Client: My target is a YdhG-like domain-containing protein from Bacillota: MEGNKQVFRSIDEYILQFSPAVQEKLNGLRKLIKESAPDAEEKISWQMPTFVFHGNLVHFAAHKKHIGFYPGASGIDAFKDKLSQYKGSKGAVQFPLDEPLPDELIKEIVRFRVAENKTEAEKKLKKKK

The starting design is an 83-residue minibinder: SIYLEKLEKLDNQLDIAIEEHKKVKNKKEAKKLRDTGRKIFIELLKVMEKVKKDKKLDEIADDIRDLFPEIINAIEDEFGLSE

How does it sit?

Consultant: All structures and outcomes here are computed, not measured, so real binding may differ. The binder's second and third helices surround target Trp46 with Arg38, Phe41, Phe68, Ile72 and Ile75. The third helix also makes hydrogen bonds to target Asn56, His59, His63, Tyr70 and Gln94.

Client: What does Gly37→His do in the binder's second helix?

Consultant: It ranks worse. Histidine, like glycine, only grazes target Trp46. Elsewhere a few contacts form, but binder Glu76 loses its bonds to target Lys43 and Ser45, which may contribute.

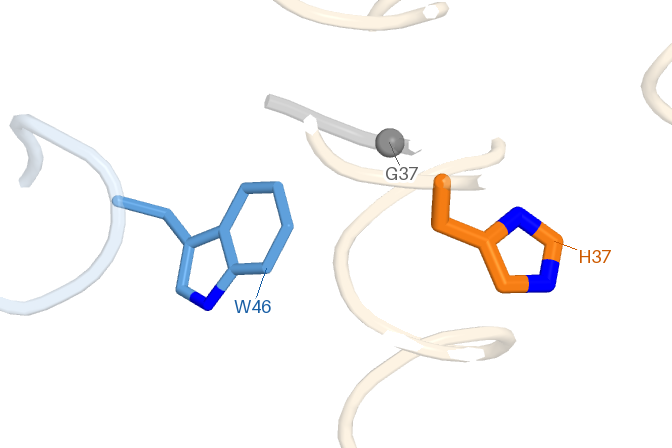
Gly37→His beside target Trp46, with the old side chain gray, the new one orange and target residues blue. Only one of the repeated predictions is pictured each time, with dashes for its possible hydrogen bonds; only those that persist from model to model count as bonds in the text.

Client: And Asp66→Glu + Asn73→Leu, in the third helix?

Consultant: The pair underperforms in silico. Glu66 reaches target His66, while Leu73 rests against target His59 but cannot make asparagine's hydrogen bonds. The binder shifts and exchanges salt bridges, so neither substitution can be blamed alone.

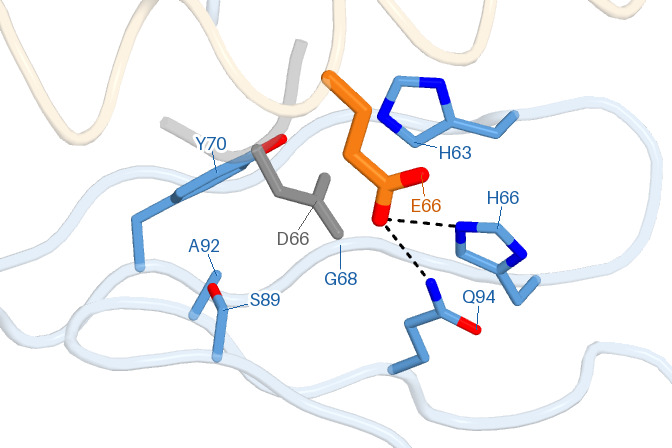
Asp66→Glu near target His63, His66, Tyr70 and Gln94.

Client: What about Arg38→Lys + Asp63→Asn + Arg65→Lys?

Consultant: It ranks far worse, with no reliable placement on the target. The original arginines lie against target Trp46 and His63, and binder Asp63 pairs with target Lys87. Though conservative, the substitutions may weaken these contacts together.

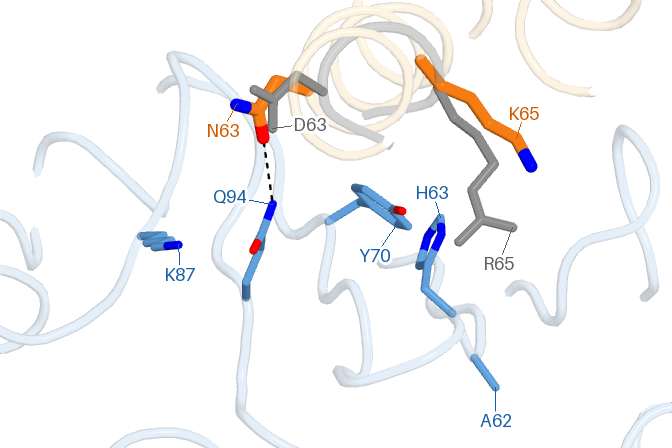
Asp63→Asn + Arg65→Lys near target His63 and Lys87.

Client: Glu59→Trp + Glu76→Arg?

Consultant: This variant underperforms badly, and its binding position is uncertain. Binder Glu59 is peripheral, but Glu76 forms a salt bridge with target Lys43, which a positive arginine could repel.

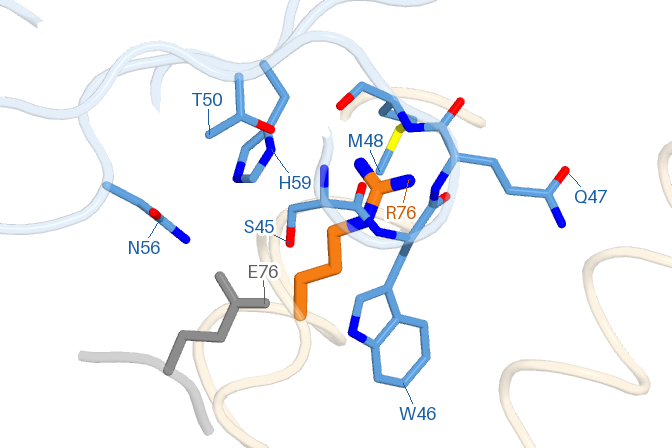
Glu76→Arg, overlaid on the earlier pose, near target Ser45, Trp46 and Asn56.

Client: How does Pro69→Tyr + Glu70→Asn + Ser82→Glu fare?

Consultant: It ranks far better and becomes the best design so far. Proline touches target Met48 and Tyr70. In a shifted pose, tyrosine keeps both, adds target Trp46, Ala61 and His63, and hydrogen-bonds to the Trp46 backbone. Binder Asn70 trades a salt bridge with target Lys90 for a hydrogen bond to Ser89, while position 82 makes no lasting contact. The large ring plausibly drives the gain by filling space proline cannot, though no variant isolates it.

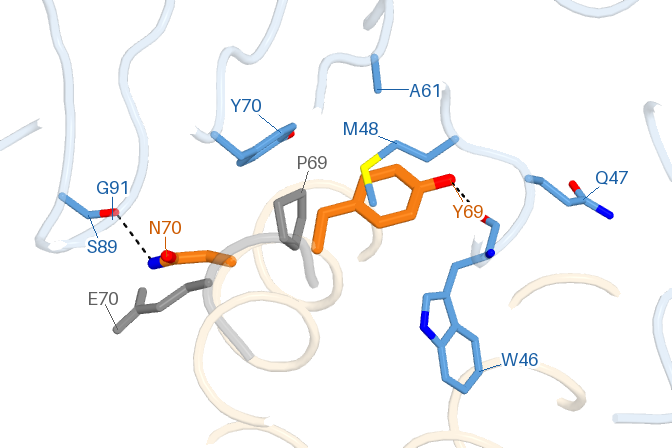
Pro69→Tyr + Glu70→Asn near target Trp46, Met48, Tyr70 and Ser89, with the old binder overlaid on the new pose.

Client: Building on that, Glu59→Ala?

Consultant: The ranking holds about level, so glutamate stays. It only brushes target Lys65, leaving alanine little to lose.

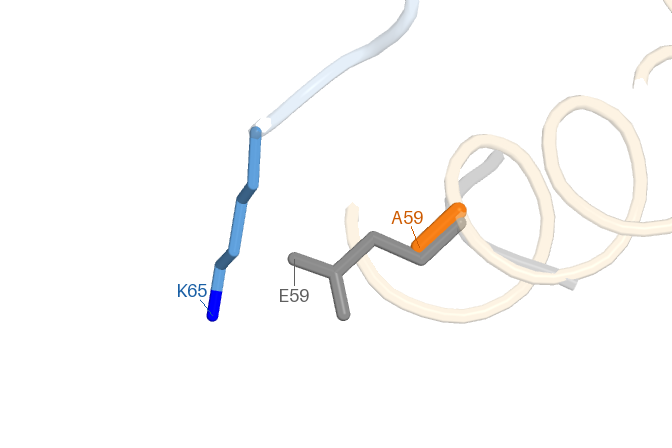
Glu59→Ala beside target Lys65.

Client: Arg34→Glu + Glu49→Met + Asp62→Asn?

Consultant: These are predicted to destabilize the complex severely, leaving no trustworthy arrangement. In the best design so far, Arg34 leans on target Trp46, and Asp62 hydrogen-bonds to target His63 and the Lys64 backbone. Disturbing either seems likelier to matter than replacing binder Glu49, which has no steady partner.

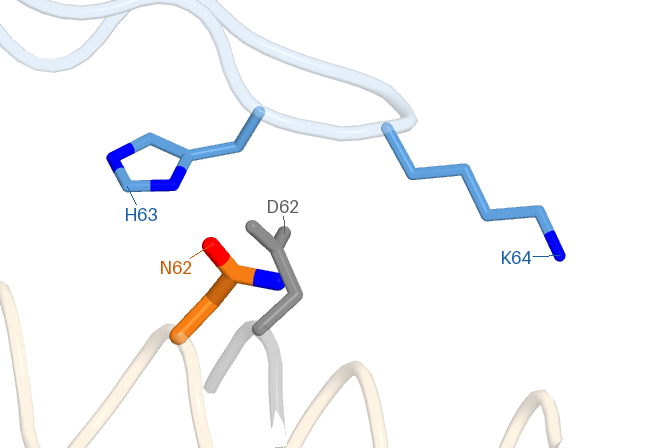
Asp62→Asn beside target His63 and Lys64.

Client: What happens with Asp77→Gly?

Consultant: It ranks worse. Glycine gives up aspartate's hydrogen bonds to target Asn56 and His59, and its flexibility may also loosen the third helix.

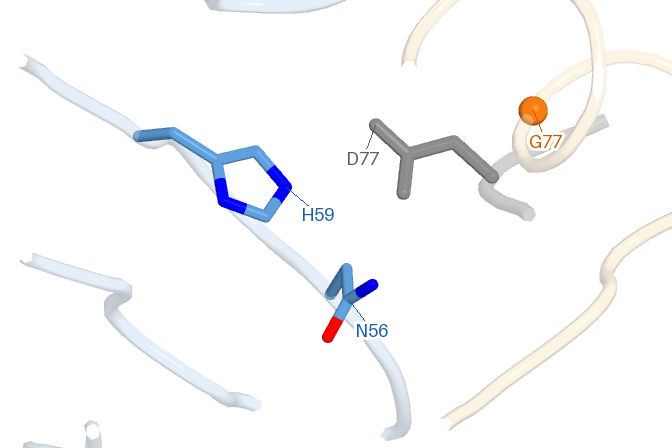
Asp77→Gly beside target Asn56 and His59.

Client: And Ile18→Lys + Asp66→Glu?

Consultant: This outperforms the best design so far in silico, and both substitutions carry forward. Lys18, in the first helix, stays off the interface. The longer Glu66 adds packing against target His66 and keeps hydrogen bonds to it and Gln94, but drops the one to Tyr70. Some other contacts disappear too, so the interface does not clearly explain the gain.

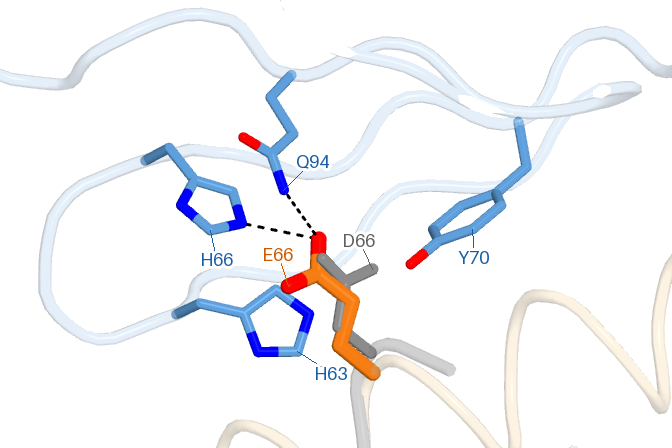
Asp66→Glu among target His63, His66, Tyr70 and Gln94.

Client: What about Asn73→Leu by itself now?

Consultant: It ranks better and is kept. Asparagine here scarcely reaches target Met48, His59 and Tyr70, whereas leucine nestles against all three, suggesting that this patch suits a nonpolar side chain. Leu73 with Glu66 underperforms in the starting design, so the benefit apparently depends on context, perhaps the pose that accompanies binder Tyr69.

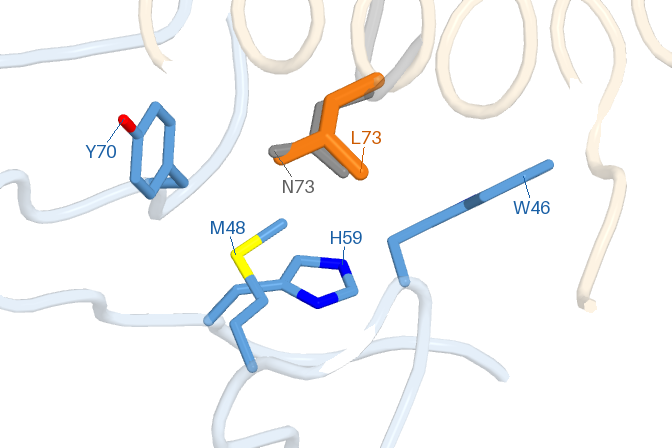
Asn73→Leu among target Trp46, Met48, His59 and Tyr70.

Client: Ile72→Pro?

Consultant: It ranks far worse. Proline still meets target Trp46, but binder Tyr69 loses its hydrogen bond there and its packing against target Ala61 and His63. Lacking a backbone amide hydrogen, proline probably distorts the helix that positions the tyrosine.

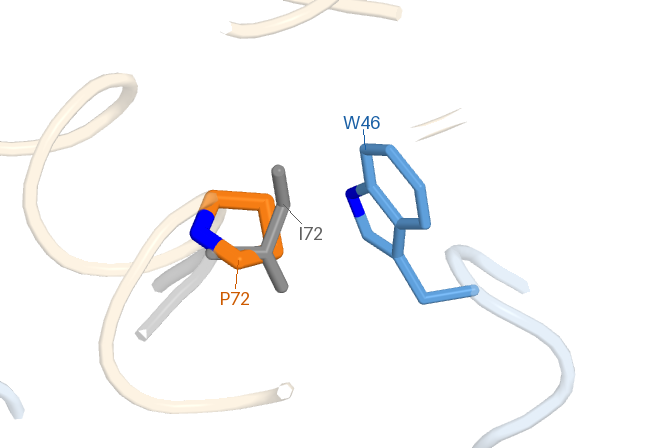
Ile72→Pro beside target Trp46.

Client: How about Arg34→His + Glu66→Arg + Glu83→Gln?

Consultant: The result is essentially unchanged, and none is adopted. His34 and Gln83 preserve contact with target Trp46. Arg66 loses the hydrogen bonds to target His66 and Gln94, possibly offset by a new salt bridge from binder Glu82 to target Lys43.

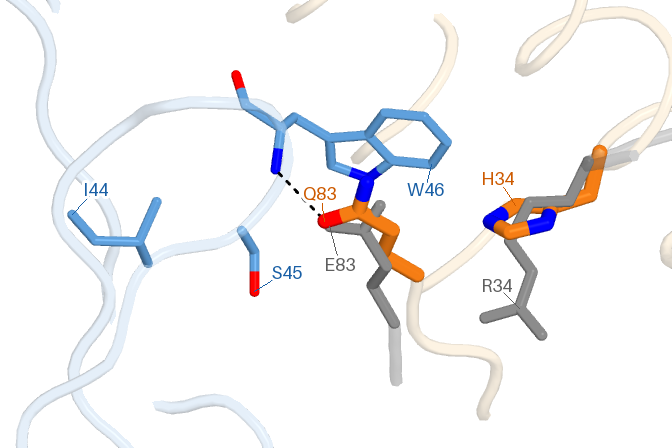
Arg34→His + Glu83→Gln near target Ile44, Ser45 and Trp46.

Client: Phe41→Val, in the second helix?

Consultant: It is predicted to destabilize the complex greatly. Phenylalanine covers target Trp46 and Gln47, while the small valine hardly reaches the tryptophan. Binder Phe68 loses hold of it too, suggesting that Phe41 supports the surrounding cluster.

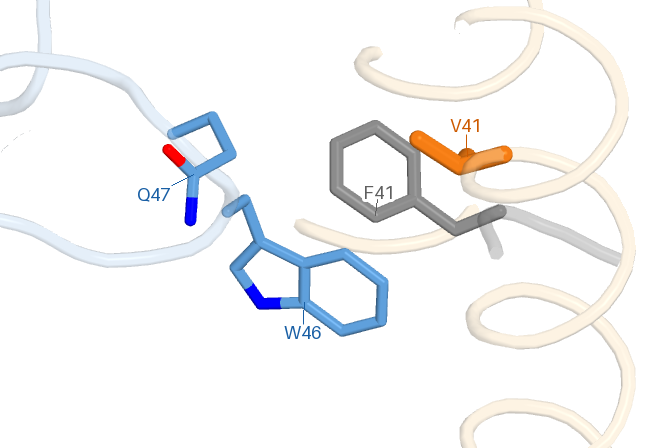
Phe41→Val beside target Trp46 and Gln47.

Client: And Phe41→Val + Ile72→Tyr?

Consultant: This also underperforms by a wide margin. Both new residues touch target Trp46, but binder Phe68 and Tyr69 no longer pack against it. A ring at position 72 apparently cannot replace the one at 41.

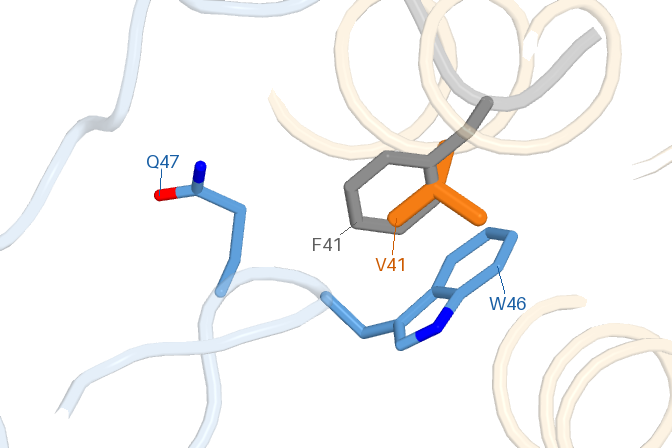
Phe41→Val in the paired variant, beside target Trp46 and Gln47.

Client: Arg34→Leu + Glu66→Ala?

Consultant: It ranks about the same and is not kept. Leu34 only skims target Trp46, and Ala66 gives up the hydrogen bonds to target His66 and Gln94. New packing elsewhere may compensate, but neither original side chain looks essential.

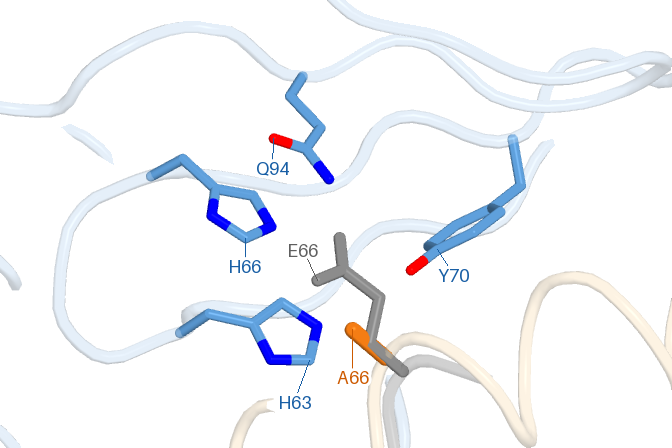
Glu66→Ala near target His63, His66, Tyr70 and Gln94.

Client: What does Phe68→Tyr + Leu81→Lys do?

Consultant: It ranks far worse. Tyr68 still lies against target Trp46, but in the binder's tail Lys81 loses a faint contact with target Asn56, and Glu83 releases target Ser45 and Trp46. Either added polar group might upset nonpolar packing, and their effects cannot be separated.

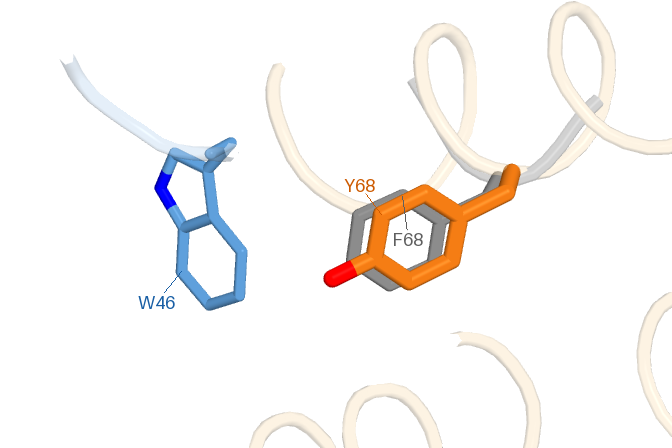
Phe68→Tyr beside target Trp46.

Client: Arg38→Ala + Glu49→Val?

Consultant: It comes out roughly even, so neither carries forward. Ala38 still touches target Trp46, and Val49 picks up target Gln6. Binder Glu83 loses the same contacts as in the previous variant, so that loss alone probably does not explain the earlier drop.

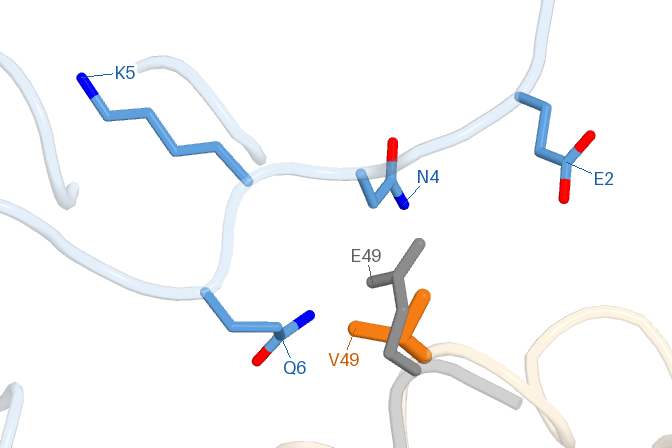
Glu49→Val near target Asn4, Lys5 and Gln6.

Client: Asp62→Val + Asn70→Trp?

Consultant: This underperforms heavily in silico. Valine cannot make aspartate's hydrogen bonds to target His63 and Lys64, and tryptophan replaces a hydrogen bond to target Ser89 with packing. Binder Asp58 and Arg65 also lose their bonds, suggesting that a polar network comes apart.

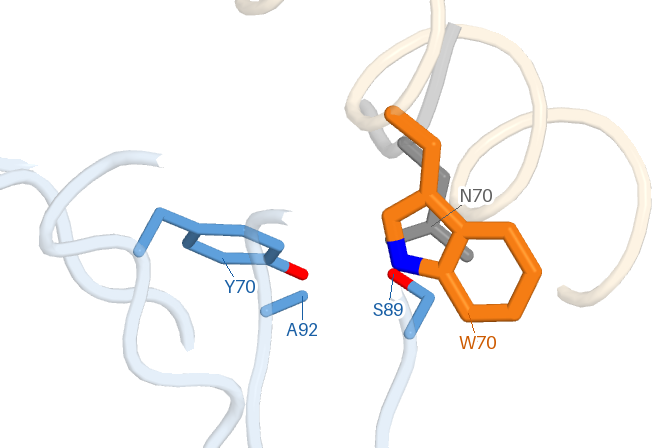
Asn70→Trp near target Tyr70, Ser89 and Ala92.

Client: And Leu73→Pro + Glu76→Arg?

Consultant: It ranks far worse, with no dependable docking. Proline likely disrupts the helix and removes leucine's packing, while arginine replaces a glutamate that now hydrogen-bonds to target Trp46. Either could be responsible.

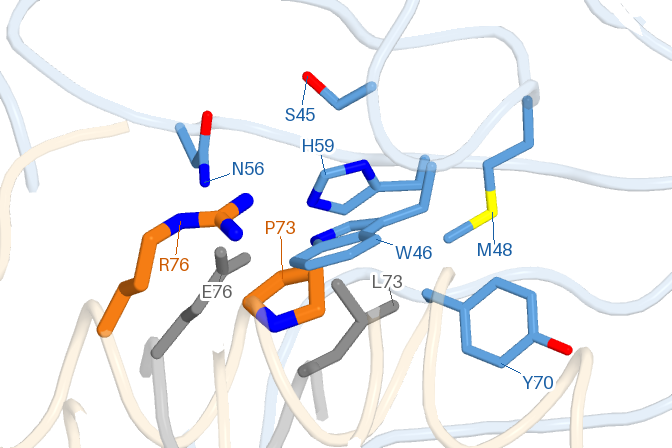
Leu73→Pro + Glu76→Arg, overlaid on the earlier pose, near target Trp46, Met48, His59 and Tyr70.

Client: Which design is best overall?

Consultant: The one carrying Ile18→Lys + Asp66→Glu + Pro69→Tyr + Glu70→Asn + Asn73→Leu + Ser82→Glu. It ranks far better than the start, with a confidently predicted interface. Its sequence is: SIYLEKLEKLDNQLDIAKEEHKKVKNKKEAKKLRDTGRKIFIELLKVMEKVKKDKKLDEIADDIRELFYNIILAIEDEFGLEE

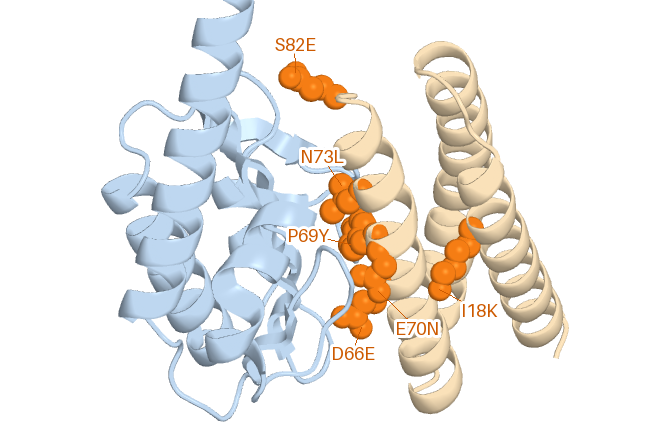
The final complex, with the target pale blue, the binder pale orange and side chains that differ from the start as orange spheres.

Client: So what does this target want from a binder?

Consultant: The predictions favor an aromatic and nonpolar enclosure for target Trp46, built from binder Phe41, Phe68, Tyr69 and Ile72, with Tyr69 also supplying a hydrogen bond. Alongside that tyrosine, they favor leucine at 73 against target Met48, His59 and Tyr70.

At the edges, the favored design uses polar side chains: binder Asp58, Asp62 and Arg65 against target residues 62 to 64, and Asn70 against target Ser89. Aspartate also ranks above glycine at binder position 77, whereas positions 34, 38, 49, 59, 66 and 83 tolerate at least some changes.

The predictions argue against shrinking binder Phe41 or putting proline at 72. Proline at 73, arginine at 76, replacing Asp62 and pairing Tyr68 with Lys81 also look unfavorable, though that evidence comes only from combined substitutions.